The target is TusC, a subunit of a sulfurtransferase complex from Gammaproteobacteria.

Target sequence: MKSVLYLIRRPPNTLADETTDLMLVSGVFEQPTSVLFLDDGVYQLVGLENRQSSIKALPTYGISELHVAVESLDKRGLAPDAIDVDVHLTSPEGVRKLIATHDIVLND

Starting nanobody, numbered sequentially along its chain: EVQLVESGGGLVQAGESLRLSCAASGSISNALYVGWYRQPPGKQREGVAAILSRGKAYYAESVKGRFAISKANAKNTVYLQMNSLRPEDTAVYYCKVAGPYSAYWGQGTQVTVSS

Computed backbone of the complex, before any changes:
Amino acid sequence: MKSVLYLIRRPPNTLADETTDLMLVSGVFEQPTSVLFLDDGVYQLVGLENRQSSIKALPTYGISELHVAVESLDKRGLAPDAIDVDVHLTSPEGVRKLIATHDIVLND
Amino acid sequence: EVQLVESGGGLVQAGESLRLSCAASGSISNALYVGWYRQPPGKQREGVAAILSRGKAYYAESVKGRFAISKANAKNTVYLQMNSLRPEDTAVYYCKVAGPYSAYWGQGTQVTVSS
């Protein structure tokens, strides 16, 4: 079965919930799925206790390969301890490796 | 901890219908999702249908239009209506309820579809 990487670049928005649902469905049907939050997408990882977001459910749906680009956090002054979800802090080299090792790469 | 018990399996002929039930020992109203999986003989277990927390149902391509998943929160029960059954639907069917911290599986119910 082909592996899928979701690249999440956009901040919280009305379409983000639909993208999150597709990721959840991918996990439910056991497609190998990874998620990488980068650029403004890192904002989707903060303030989750104040929003009804399905991102916290991703590991329960079998999507435990969650990554955040460290450079994107640094450029925005976001501390890793502000993130409400367990994510791998991923270097620029790690980002390139994630993209290179997945069969399908989808942008939000 | 939630216990799940599937029922409603059996032997049927191709083209017939079955309705599977999955009774939960506790509330399923706060589940992140509920779903049905199946394991065909000699094959890996595969997802069949799921209802996510927002109520939308999703199906494997092989069963779309033939199967319908539903849940009755007041009865703590998940259902799978299986119509137009085919021999390739022969499998052990498992119910799954995913909570916030863990997922629970039933023991399975056999469905056999003869040609």
């Amino acid at each position: 079965m082909k592996s899928v990487l979701y690249l999440i670049r956009r901040p919280p928005n009305t379409l983000a919930d639909e993208t999150t649902d597709l990721m959840l469905v991918s996990g439910v049907f056991e497609q190998p799925t990874s998620v990488l939050f980068l650029d403004d997408g890192v904002y989707q990882l903060v303030g989750l206790e104040n929003r009804q977001s399905s991102i916290k459910a991703l590991p329960t749906y079998g999507i435990s390969e969650l990554h955040v680009a460290v450079e994107s956090l640094d450029k925005r002054g976001l501390a890793p301890d502000a993130i409400d979800v367990d994510v791998h802090l991923t270097s620029p080299e790690g980002v390139r490796k994630l993209i290179a090792t997945h069969d399908i790469v989808l942008n939000d | 901890e939630v216990q799940l018990v599937e029922s409603g399996g059996g032997l049927v002929q191709a083209g017939e219908s079955l309705r599977l039930s999955c009774a939960a020992s506790g509330s399923i109203s706060n589940a992140l999702y509920v779903g049905w999986y199946r394991q065909p003989p000699g094959k890996q277990r595969e997802g069949v249908a799921a209802i996510l927390s927002r109520g939308k149902a999703y199906y494997a391509e092989s069963v779309k239009g033939r199967f319908a998943i539903s849940k009755a929160n007041a009865k703590n029960t998940v259902y799978l209506q299986m119509n137009s059954l085919r021999p390739e639907d022969t499998a052990v069917y498992y119910c799954k309820v995913a909570g916030p911290y863990s997922a629970y599986w039933g023991q399975g119910t056999q469905v056999t579809v003869s040609s």

All structures and binding effects here are computed, not measured.

Q: The nanobody's Y33 rests against target V28 and Y61, and its L52 against target L24 and V25. What does Y33F/L52F do?

A: Predicted affinity falls, and the starting design remains the reference. No reliable binding pose emerges, so the contacts cannot say whether the missing hydroxyl or the added ring is responsible.

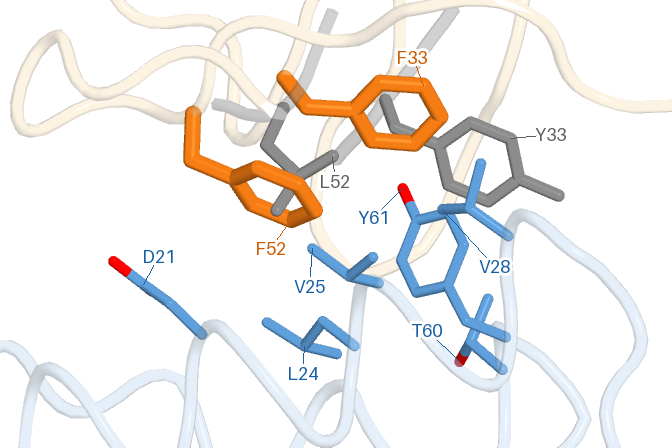
Y33F/L52F near target L24, V25, V28 and Y61, with old side chains gray, new ones orange and target residues blue. Dashes in these pictures mark polar contacts in a single prediction; the text goes by what most predictions agree on, which may be fewer bonds.

Q: Binder L32 lies against target T60 and Y61, with a backbone hydrogen bond to Y61, while binder Y58 covers target V25 and F29. How does L32Y/Y58H fare?

A: The pair is predicted to be beneficial and becomes the reference. Y32 loses the hydrogen bond but extends its packing to target A57. H58 keeps both partners, and binder A50 now meets F29. Broader nonpolar contact may explain the gain, though neither mutation can be credited alone.

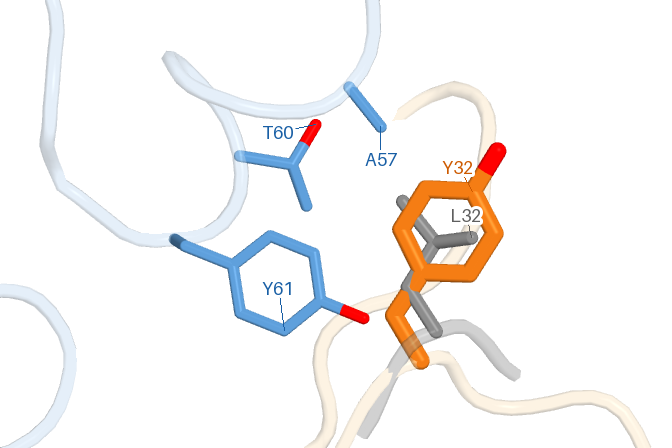
L32Y beside target A57, T60 and Y61.

Q: Binder H58 sits on target V25 and F29, and P100 in CDR3 grazes target T60. What follows from H58Y/P100L?

A: Predicted affinity falls sharply, with no dependable pose. Tyrosine fit at 58 in the starting design, so losing proline's restraint on the loop may contribute in this setting.

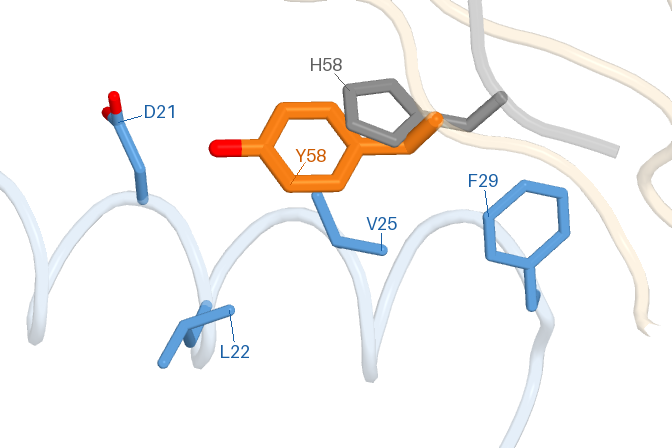
H58Y near target D21, L22, V25 and F29.

Q: What if H58Y, at that same V25 and F29 patch, is paired with a change to binder A103, which has no steady target contact, giving H58Y/A103P?

A: This is predicted to be deleterious. Y58 still covers both target residues and P103 finds no steady partner, but binder A50 loses its contact with F29. The smaller histidine may let this patch settle more closely.

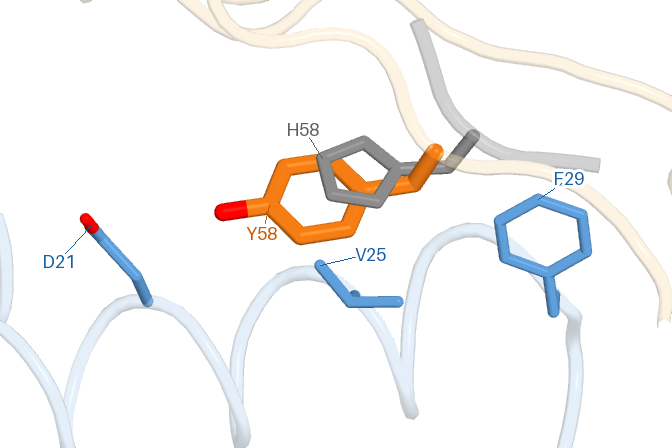
H58Y beside target D21, V25 and F29.

Q: In CDR2, A50 packs against target F29 and S53 brushes target Y61. What happens with A50Y/S53W?

A: Predicted affinity drops steeply, and no convincing pose remains. Two large rings replace two small side chains, so crowding is a plausible cause.

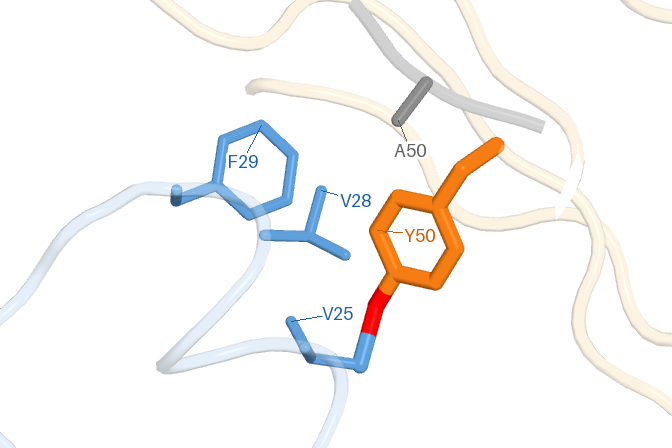
A50Y near target V25, V28 and F29.

Q: Binder H58 contacts target V25 and F29, while binder G99 just reaches target T60. What is the effect of H58R/G99R?

A: The pair is predicted to be strongly deleterious and cannot be placed with confidence. A charged arginine probably suits the nonpolar patch poorly, and CDR3 may need glycine's backbone freedom.

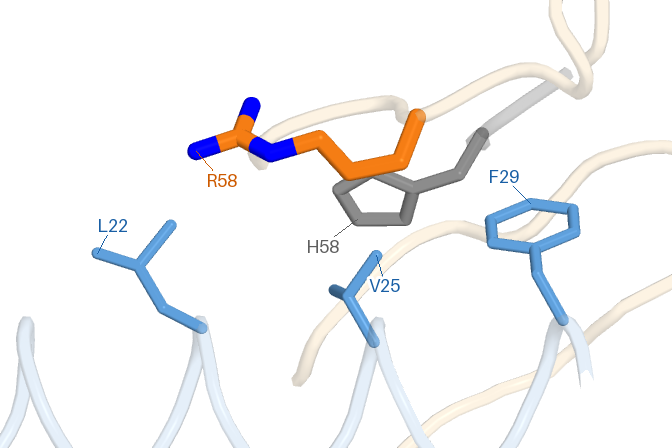
H58R near target L22, V25 and F29.

Q: Binder Y33 leans on target V28 and Y61, and binder S53 lightly touches Y61. What does Y33A/S53E bring?

A: Predicted affinity falls. The pose shifts, leaving A33 against Y61 with a backbone hydrogen bond and E53 without a steady partner. Binder A50, L52 and R54 gain contacts with target V28, D21 and D17, respectively, but binder Y32 leaves T60 and Y61, and Y37 leaves target E30. The new contacts apparently do not replace the lost aromatic packing.

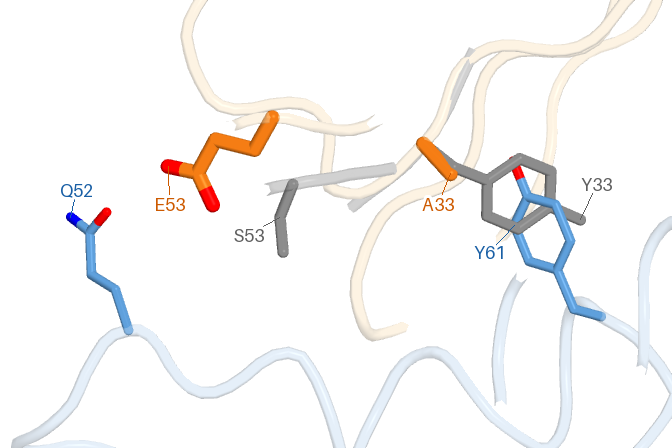
Y33A/S53E near target Q52 and Y61, with the old binder laid onto the new pose.

Q: Binder Y59 and G99 make only glancing contact, with target F29 and T60 respectively. How does Y59I/G99S turn out?

A: A large loss of affinity is predicted, with no trustworthy pose. Such light contacts do not explain it. Both rounds replacing G99 fare badly, hinting at a role in loop shape, though each includes another mutation.

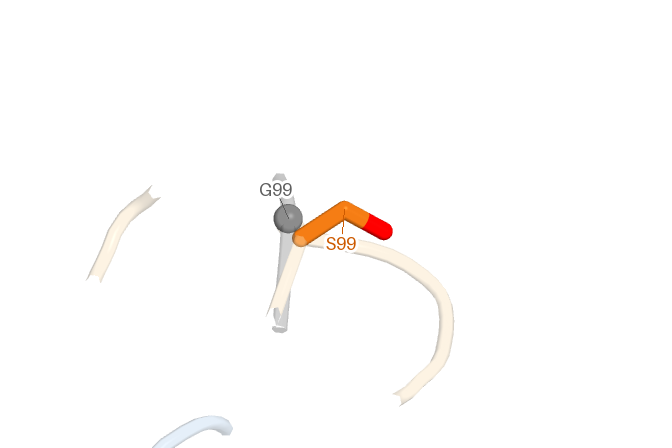
G99S, with no target residue close enough to be drawn.

Q: Binder Y32 spans target A57, T60 and Y61, while binder A103 has no lasting contact. What about Y32L/A103P?

A: Predicted affinity rises, and this becomes the reference. The nanobody shifts, putting L32 against target L24 and Y61, and P103 against Y61. Binder A50 gains target V28, and L52 gains target D21 and V25. Binder Y37 gives up its hydrogen bond to the V28 backbone and its contact with E30, and binder R45 loses a salt bridge to E30.

Closer nonpolar packing seems to outweigh those polar losses. P103 had no steady contact alongside Y32 and Y58, so its value likely depends on the pose.

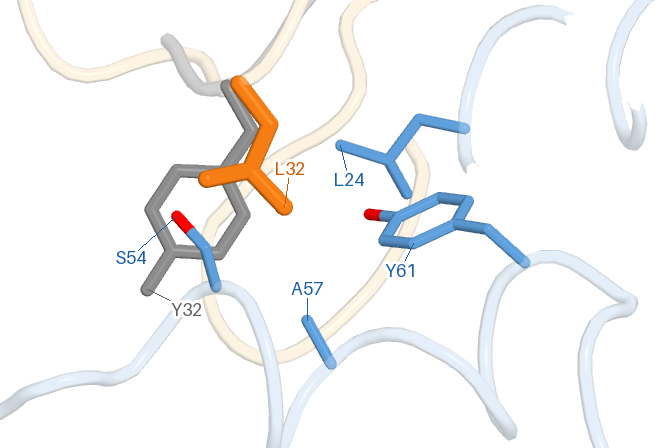
Y32L near target L24, S54, A57 and Y61, with the old binder laid onto the new pose.

Q: Binder L32 and Y33 both now touch target L24 and Y61, and Y33 also reaches V28. What comes of L32F/Y33E?

A: The combination is predicted to be highly deleterious, and the pose becomes uncertain. Burying glutamate against nonpolar side chains is probably costly, though the bulkier F32 could also interfere.

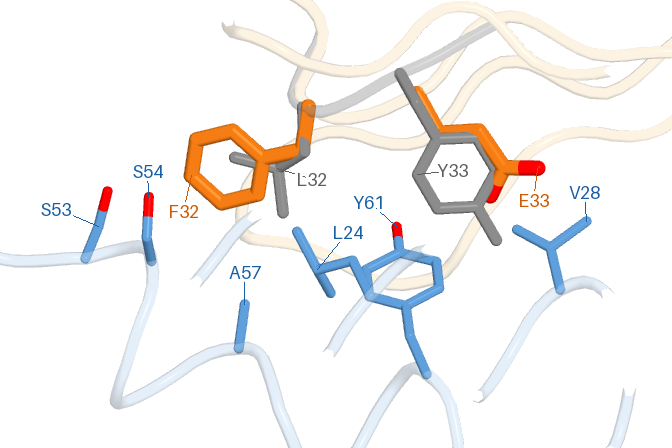
L32F/Y33E near target L24, V28, A57 and Y61, with the variant laid onto the earlier design's pose.

Q: Binder L52 rests on target D21 and V25, and binder S53 skims D21. What does L52V/S53M change?

A: It is predicted to be beneficial, so both mutations enter the reference. V52 keeps only the D21 contact, and M53 still just skims that residue. The contacts do not explain the gain.

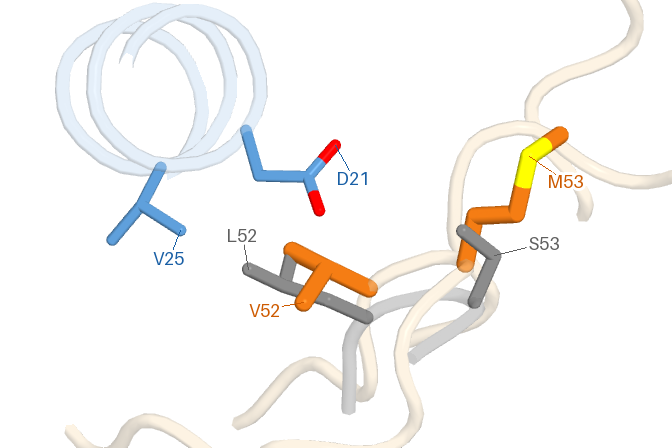
L52V/S53M beside target D21 and V25.

Q: Binder R54 lies against target E18, and H58 against target V25 and F29. How does R54Y/H58L compare?

A: Predicted affinity falls a long way, with no reliable pose. The patch may prefer a flat ring to a branched leucine, or tyrosine may fit poorly beside the acidic E18.

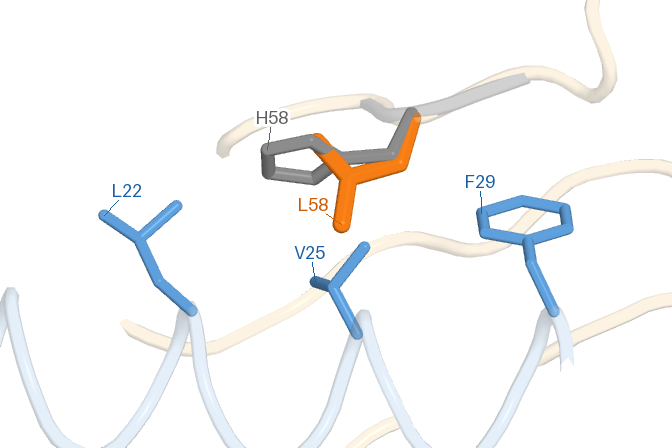
H58L near target L22, V25 and F29, with the variant laid onto the earlier design's pose.

Q: Binder M53 has a faint contact with target D21, while P103 presses against target Y61. What results from M53S/P103Q?

A: This is predicted to be very deleterious, and no clear pose is found. Earlier references carried serine at 53, so losing proline's packing and rigidity is the likelier cause.

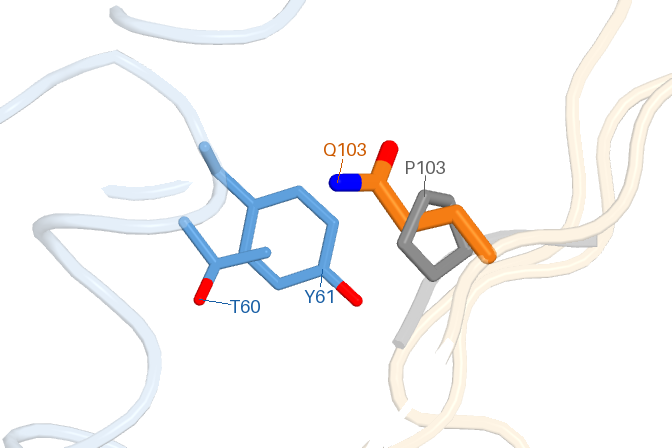
P103Q near target T60 and Y61.

Q: Binder Y33 fits against target L24, V28 and Y61, and P103 also touches Y61. What does Y33W/P103H do?

A: Predicted affinity falls heavily. In a shifted pose, W33 retains V28 and Y61 but loses L24, and H103 only grazes target T60. Binder L32 regains its hydrogen bond to Y61, and Y37 its bond to the V28 backbone. However, binder A50, V52 and A60 lose target V28, D21 and F29, respectively. The larger rings may push the nanobody out of its closer fit.

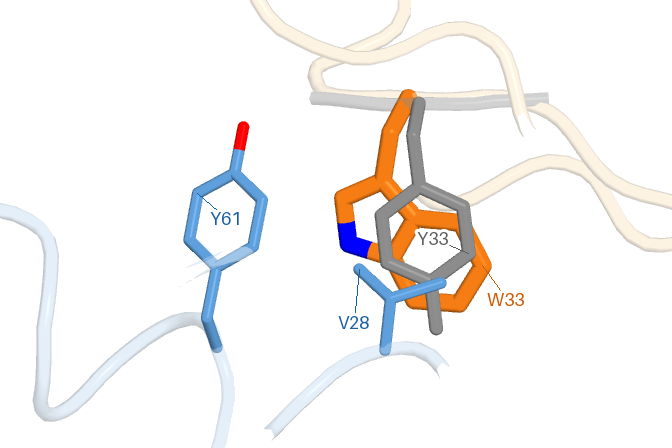
Y33W near target V28 and Y61, with the old binder laid onto the new pose.

Q: Binder M53 brushes target D21, and binder A98 sits against target Y61. What is the outcome of M53R/A98L?

A: The pair is predicted to be strongly deleterious, leaving no credible pose. Arginine could in principle pair with D21, but leucine may be too large for the space beside Y61.

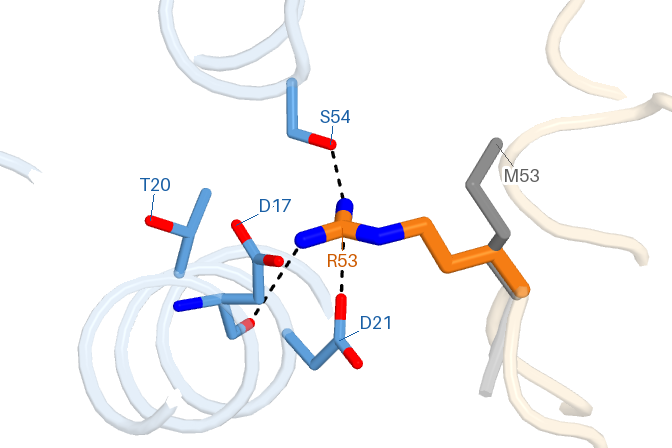
M53R near target D17, T20, D21 and S54.

Q: Binder R54 contacts target E18, while binder P100 just reaches target A57. Where does R54S/P100L lead?

A: It is predicted to be neutral, and the reference stays. The new serine forms a backbone hydrogen bond with target D21, and L100 lightly touches target S53 and A57. Neither original side chain seems essential in this pose, although opposing effects could cancel.

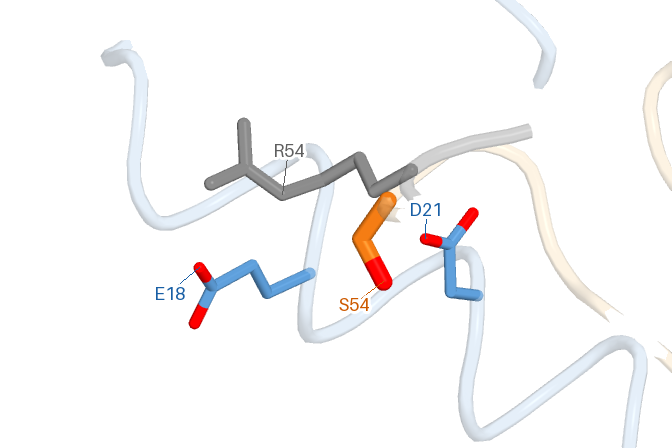
R54S beside target E18 and D21.

Q: Binder Y33 nestles against target L24, V28 and Y61, with P100 glancing off target A57. What happens with Y33K/P100T?

A: Predicted affinity drops sharply, and no dependable pose appears. Since position 100 has just accepted leucine, the likelier problem is lysine's charge in a nonpolar site.

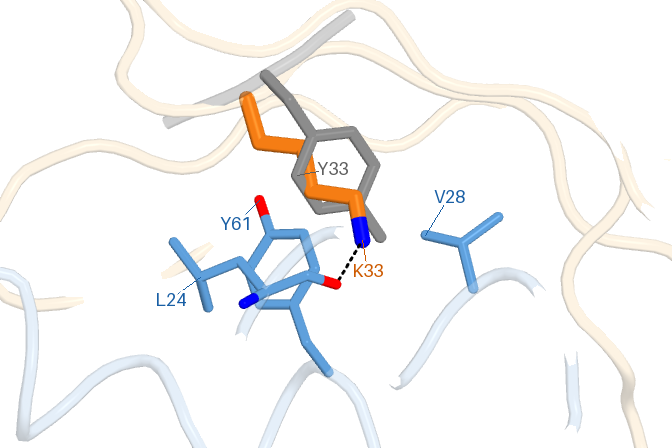
Y33K near target L24, V28 and Y61.

The best design carries L52V/S53M/Y58H/A103P. Its predicted affinity is far above that of the start, and its interface is modelled with confidence.

Final sequence: EVQLVESGGGLVQAGESLRLSCAASGSISNALYVGWYRQPPGKQREGVAAIVMRGKAHYAESVKGRFAISKANAKNTVYLQMNSLRPEDTAVYYCKVAGPYSPYWGQGTQVTVSS

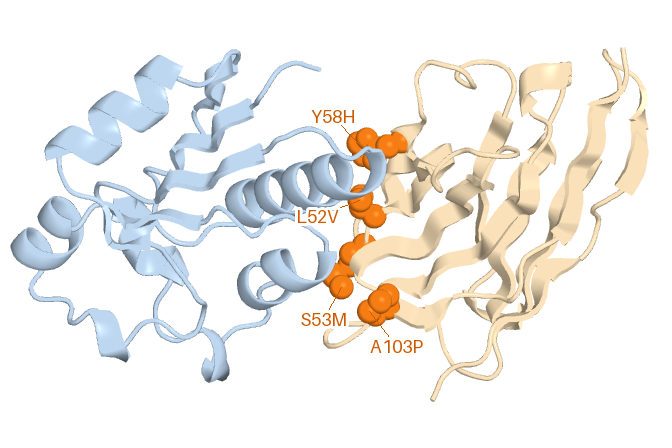
The whole final complex, with the target pale blue, the binder pale orange and side chains that differ from the start as orange spheres.

The predictions favor a binder that wraps target Y61 and covers the nonpolar L24, V25, V28 and F29. Binder L32, Y33, K96, A98 and P103 pack around Y61, while G99 and S102 add backbone hydrogen bonds to it. Tyrosine is favored at 33, where it also reaches L24 and V28, and every variant replacing it ranks lower. Histidine at 58 covers V25 and F29, with the small A50 and A60 against V28 and F29. Near the target's acidic D21 and E18, the favored V52/M53 pair has little contact, and binder position 54 can take arginine or serine.

The predictions argue against charges at binder positions 33 and 58, added bulk at 50 and 98, and replacing G99 or P103. Because mutations always come in pairs, these preferences for individual positions remain inferences.